A surface that mixes prolines, tryptophans and leucines with threonines and a few charges sets a binder two tasks: to cover the greasy groups, and to find partners for any polar groups it cuts off from water. This site, on an aminoacyl-tRNA deacylase from Catenulispora, was such a surface, spread over loops, strands and short helices. All structures and binding effects described here were computed with a model, and none was measured.

Target sequence, which may represent one domain of the enzyme: MSANLMMRSQVAADPVSPMTWLRVFELPCEVVSCREAANAKGFPLRHELKSLILKTDEGFAVVHLSGSEFLSLRQVKRFLKSDQARLATPHETASLGARPGAVSPFLPNLWRLPHLIDTDLLTLTWVSTNNGTLNSYIVFDPILLSRAETSSTGQFRRIE

Starting design, a 94-residue minibinder: MKEDVIETPKPFEKYGIKLKVLNLPPLKEYVKITILNLDKKNKKLVKRLKEFAKKNGIPLDIFSAKGLLIIKVKAEHVEKILNVILEFFEEVKK

The starting design could not be placed on the target with confidence. A script chose the swaps, making each variant from the running best, against which it was then compared.

The first variant carried P26F, and predicted binding improved. Where the proline design had no dependable pose, Phe26 in a binder loop now lay against the target's Trp21 and Arg23. An aromatic ring suits both an indole and the flat end of an arginine, so it may have supplied an anchor, though removing proline also frees the backbone. This became the running best.

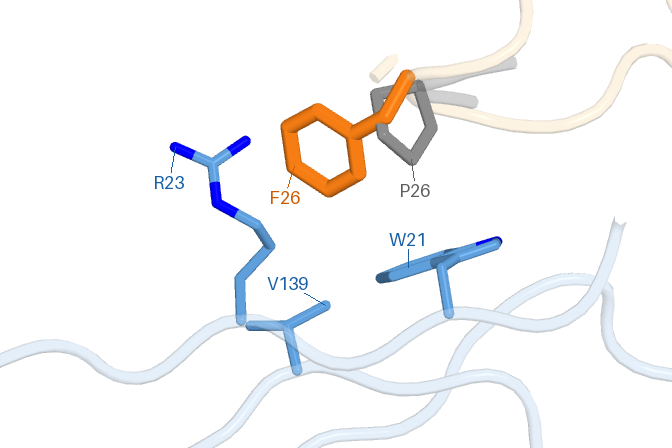
P26F near target Trp21, Arg23 and Val139, with the old side chain gray, the new one orange and target residues blue. Only one of the repeated predictions is pictured each time, with dashes for its possible hydrogen bonds; only those that persist from model to model count as bonds in the text.

L36M, in the binder's second strand, left predicted binding essentially unchanged. Leu36 had only grazed the target's Thr123, whereas the more flexible methionine settled against it. Closer contact with one small side chain apparently added little, and leucine stayed.

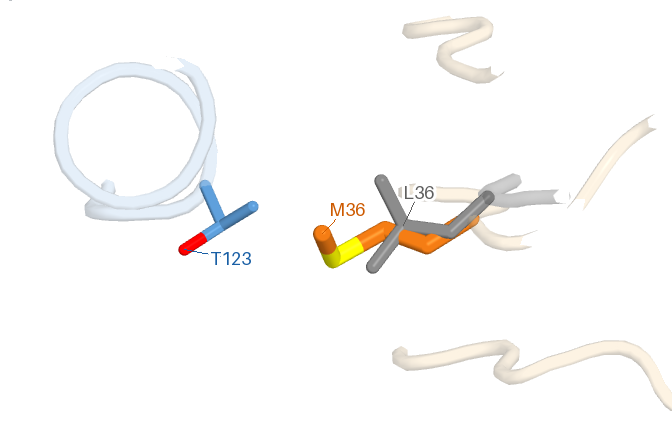
L36M beside target Thr123.

With M1Q, E3W and L24F together, predicted binding was about the same. Gln1 gave up the methionine's contacts with target Trp126 and Val139. Trp3 traded a hydrogen bond to Thr125 for packing against Pro44 and Trp126, and Phe24 touched Thr125 as leucine had. Elsewhere, the backbone of binder Asn23 hydrogen-bonded to Thr125, and binder Lys32 paired with target Asp141. Gains and losses may have cancelled, and none of the swaps was kept.

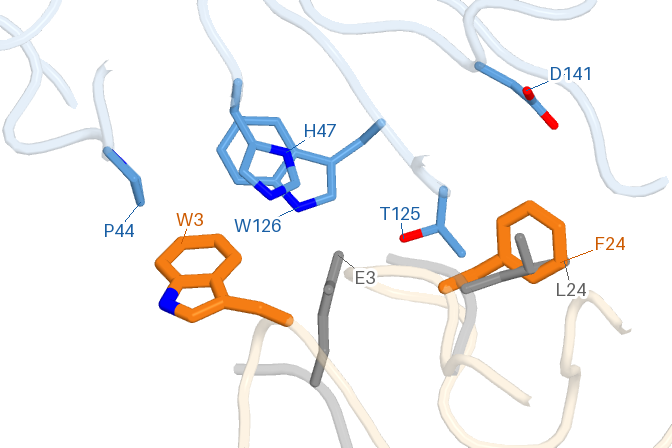
E3W and L24F with target Pro44, His47, Thr125, Trp126 and Asp141, the old binder laid onto the new pose.

The next swap, L27F, improved predicted binding. In the binder loop, Leu27 had touched target Met19 and Trp21; the phenylalanine kept Trp21 and reached Val16, Ser17 and Pro18. Binder Leu24 and Tyr30 also closed onto Pro18. Binder Lys72 exchanged a hydrogen bond to Thr20 for one to the Pro18 backbone, while Asp61 lost its bond to Ser17. The broader ring seemed to seat the binder more fully on this largely nonpolar target loop, and it was carried forward.

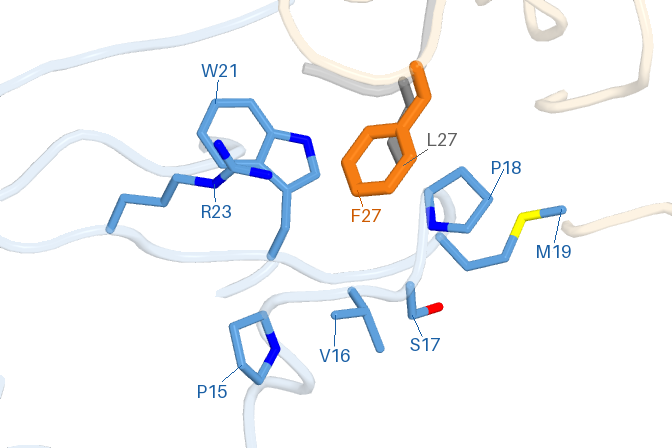
L27F with target Pro15, Val16, Ser17, Pro18, Met19, Trp21 and Arg23.

Combining E3K, F27M and K32E sharply reduced predicted binding. No reliable pose remained. In the running best, Glu3 had paired with target Arg46 and hydrogen-bonded to His47, and Phe27 had covered the Pro18 loop. Lys32, in the second strand, had formed a salt bridge with Asp141 and hydrogen bonds to the backbone of Leu122 and Leu124. Both charge reversals would confront a like charge, and glutamate cannot donate to backbone carbonyls, but the three effects could not be separated. The variant was dropped.

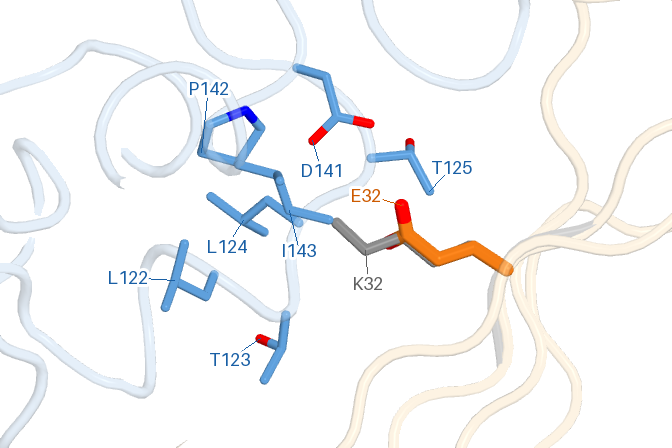
K32E laid onto the earlier pose, with target Leu122, Thr123, Leu124, Thr125, Asp141, Pro142 and Ile143.

Y30N alone greatly reduced predicted binding. Tyr30, in the second strand, had rested on target Pro18, and with asparagine the model could no longer place the binder confidently. Proline rings pack well against aromatic faces, which a short amide cannot imitate, although the tyrosine may also have supported the binder's own structure. Tyr30 was retained.

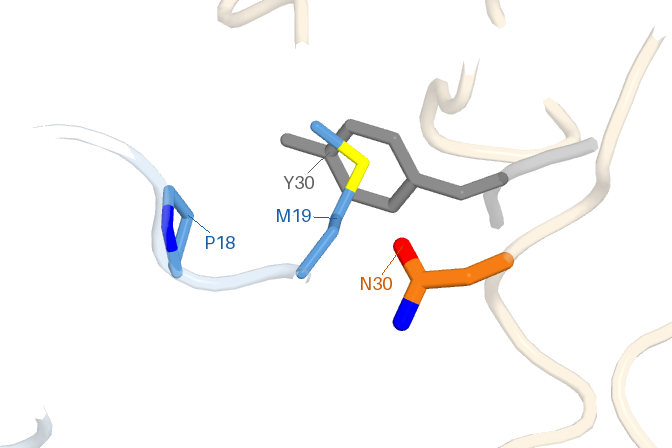
Y30N beside target Pro18 and Met19.

A variant with D61F, A65L and K72R showed strongly reduced predicted binding, and its pose was uncertain. In the third strand, Asp61 had touched target Met19 and Ala65 had touched Thr153. In the fourth, Lys72 had lain across Pro18 and Met19 while bonding to the Pro18 backbone and Asp141. All three replacements were larger, so crowding was plausible, but no single swap could be blamed and all were discarded.

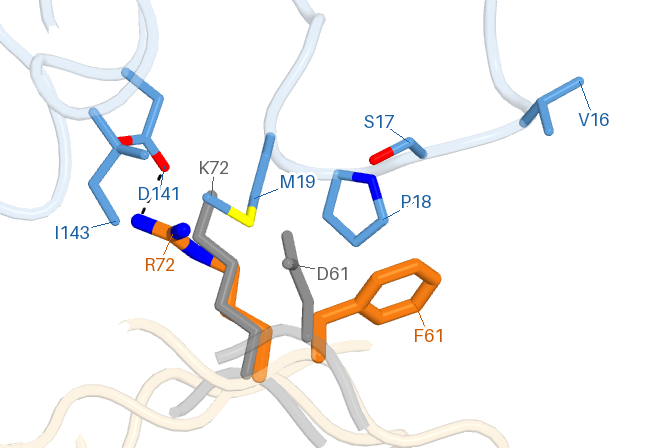
K72R and D61F with target Val16, Ser17, Pro18, Met19, Asp141 and Ile143.

Predicted binding improved with K40N, K72Y and A75E. Binder positions 40, in a loop, and 75, in a helix, had no lasting target contact before or after. Tyr72 still covered Pro18 and Met19, and it replaced the lysine's salt bridge with packing and a hydrogen bond to Asp141. The bond to the Pro18 backbone disappeared, as did binder Ile70's contact with Ile143. Tyrosine offers a ring to the greasy loop and a hydroxyl to the carboxylate, making it the likeliest contributor, though it was not tested alone. All three swaps entered the running best.

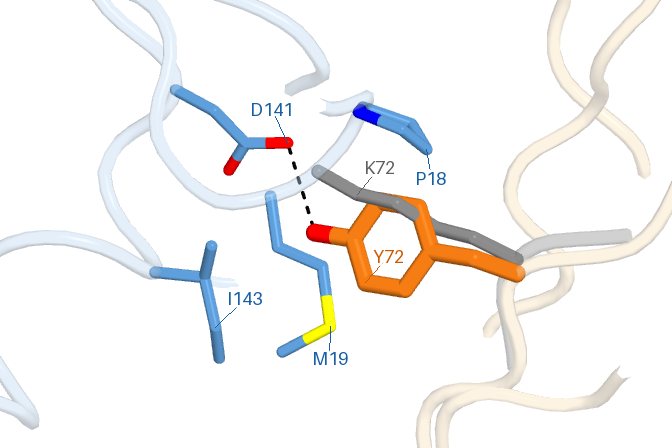
K72Y with target Pro18, Met19, Asp141 and Ile143.

After the single swap K32L, predicted binding was much reduced. The binder adopted a different pose, with Leu32 against target Phe140. Leucine could replace neither the lysine's hydrogen bonds to the Leu122 and Leu124 backbone nor its salt bridge to Asp141. This suggested that the positive, hydrogen-donating tip helped fix the binder's position, and lysine stayed.

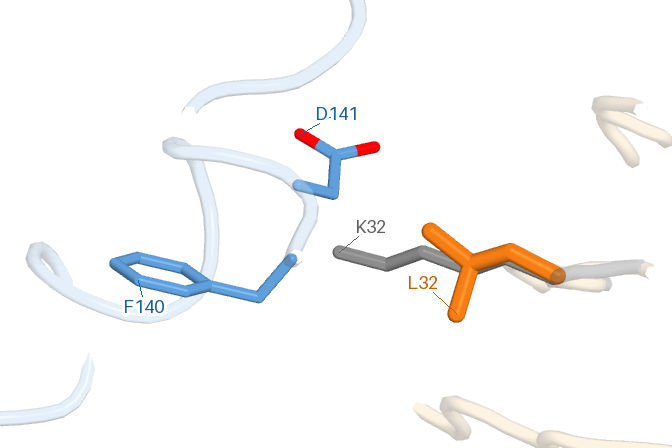
K32L with target Phe140 and Asp141, the old binder laid onto the new pose.

L22N, K32F and Y72M together also reduced predicted binding severely, leaving no trustworthy pose. Leu22, in the first strand, had touched target Thr125, while Lys32 and Tyr72 had both engaged Asp141. Phenylalanine and methionine removed those two polar partners at once. Given the K32L result, losing the lysine might have been enough, though the other swaps could have contributed. The running best stood.

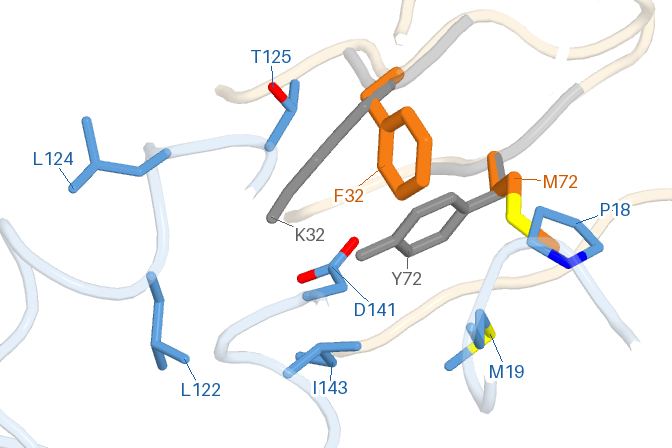
K32F and Y72M laid onto the earlier pose, with target Pro18, Met19, Leu122, Leu124, Thr125, Asp141 and Ile143.

For L22G, T34A and I85M, predicted binding was improved. Gly22 only brushed target Thr125, Ala34 in the second strand kept the threonine's contact with Thr123, and helical position 85 remained without a steady target contact. Binder Lys20 now packed against and hydrogen-bonded to Thr123, and Lys32 added contact with Leu124, while Phe27 left Pro18. Smaller side chains may have let the binder's strands approach this stretch more closely, but no swap was isolated. The set became the running best.

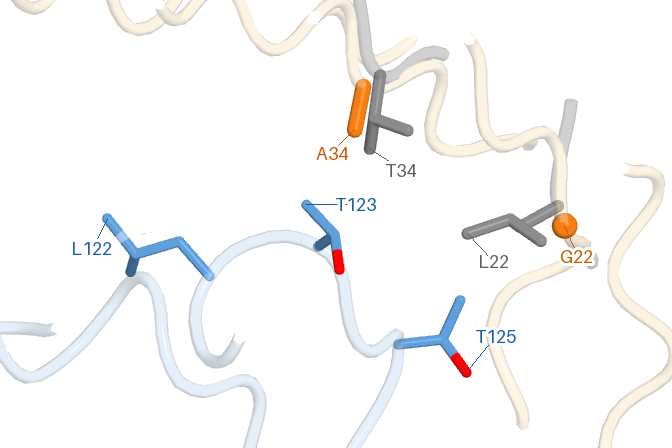
T34A and L22G with target Leu122, Thr123 and Thr125.

F63Y made no appreciable difference to predicted binding. Phe63, in the third strand, had packed against target Ile143, Ser146 and Thr153. Tyrosine kept the first two, reached Leu122 and hydrogen-bonded to Thr153. The new bond perhaps only repaid the cost of taking a hydroxyl out of water, and phenylalanine remained.

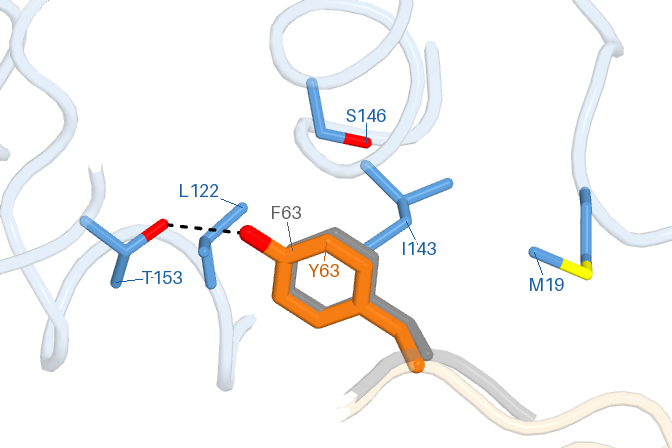
F63Y with target Met19, Leu122, Ile143, Ser146 and Thr153.

The combination F27M, K32R and L36I left predicted binding roughly unchanged. Met27 touched target Pro18 in place of Trp21, and Ile36 stayed on Thr123. Arg32 preserved the salt bridge and backbone hydrogen bonds, adding one to Thr123. Binder Phe26 gained contact with target Phe25, while Leu24 lost Thr125 and Phe63 lost Thr153. Arginine's acceptance fitted a need for a positive donor at position 32, and hinted that F27M had not been the main trouble alongside E3K and K32E. These swaps were not adopted.

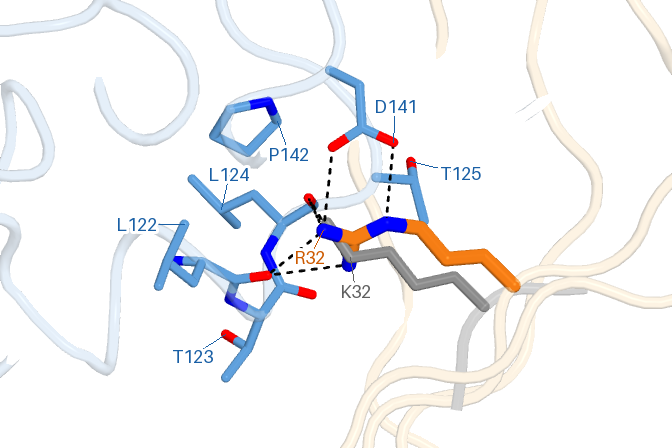
K32R with target Leu122, Thr123, Leu124, Thr125, Asp141 and Pro142.

Under Y30W, predicted binding was heavily reduced. The pose changed, and Trp30 met target Trp21 instead of Pro18. Since asparagine had also fared poorly, the position seemed to depend on tyrosine's particular size and shape, with aromatic character alone insufficient. The swap was rejected.

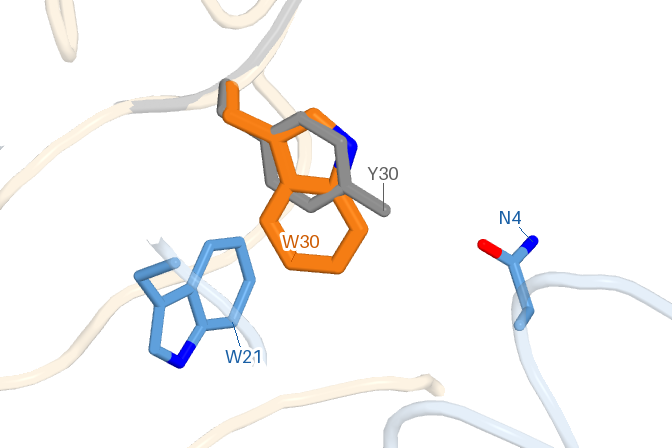
Y30W with target Asn4 and Trp21, the old binder laid onto the new pose.

M1E, F63V and A65S reduced predicted binding. The binder's N-terminal methionine had lain against target Phe43, Trp126 and Val139, whereas glutamate held no steady contact. Val63 reached only Ile143, and Ser65 turned packing against Thr153 into a hydrogen bond. Lost nonpolar coverage at two places probably outweighed that bond, though the shares were unknown. The running best did not change.

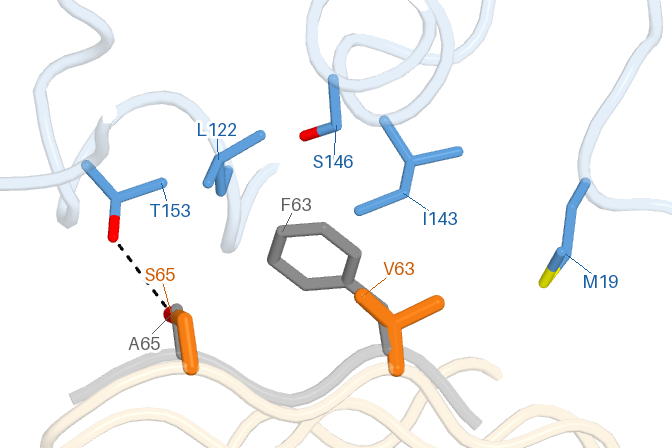
F63V and A65S with target Met19, Leu122, Ile143, Ser146 and Thr153.

With L36H, D61L and Y72M, predicted binding was reduced. His36 still touched target Thr123, and Leu61 added Pro18 to its contact with Met19. Met72 covered both of those loop residues but lost Asp141. Elsewhere, binder Phe27 gained Pro18, Ile70 gained Ile143, and Phe63 traded Thr153 for Met19. The extra greasy contact did not rescue the variant, possibly because Asp141 had lost a hydrogen-bond partner, though the other swaps could also have mattered. It was set aside.

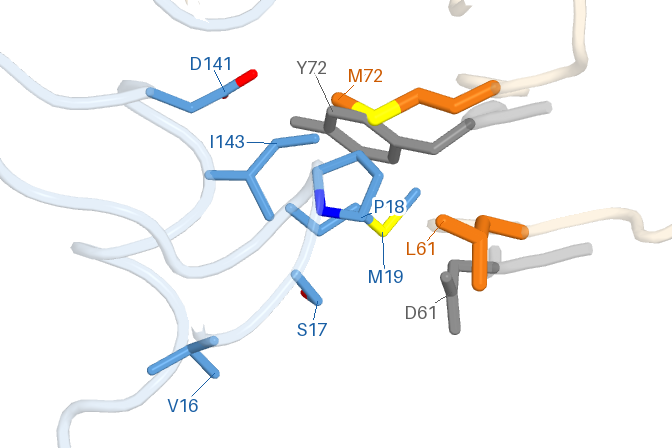
Y72M and D61L with target Val16, Ser17, Pro18, Met19, Asp141 and Ile143.

The best design overall was therefore the variant that introduced L22G, T34A and I85M, on top of P26F, L27F, K40N, K72Y and A75E. Its predicted binding was greatly improved over the start, and its modelled interface was confident.

Final design: MKEDVIETPKPFEKYGIKLKVGNLPFFKEYVKIAILNLDNKNKKLVKRLKEFAKKNGIPLDIFSAKGLLIIYVKEEHVEKILNVMLEFFEEVKK

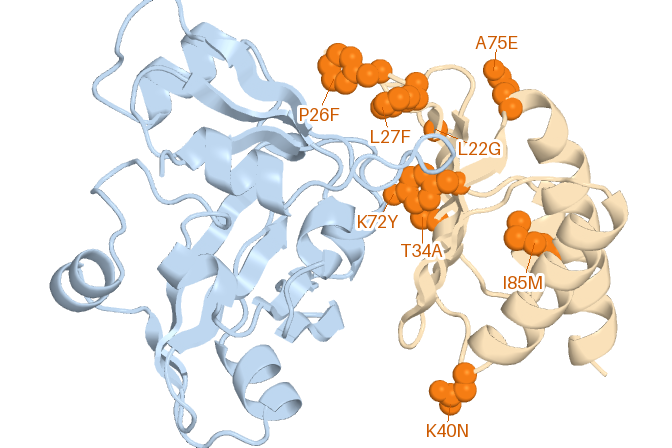
The final complex, with the target pale blue, the binder pale orange and side chains that differ from the start as orange spheres.

The predictions favored aromatic cover for the target's Pro18 to Arg23 stretch: binder Phe26 on Trp21 and Arg23, Phe27 on Trp21, and Tyr30 on Pro18. They also favored a long, positive hydrogen-bond donor at binder position 32, lysine or arginine, serving Asp141 and the backbone of Leu122 and Leu124. Tyr72 linked these regions by covering Pro18 and Met19 while bonding to Asp141.

With less certainty, because the evidence came largely from combined swaps, they favored small residues at binder positions 22 and 34, phenylalanine or tyrosine at 63 against Ile143 and Ser146, and Met1 against Phe43, Trp126 and Val139. Position 36 accepted several aliphatic side chains. The changes to avoid were nonpolar or acidic residues at 32, asparagine or tryptophan at 30 and, more tentatively, trading a polar partner of Asp141 for extra greasy contact.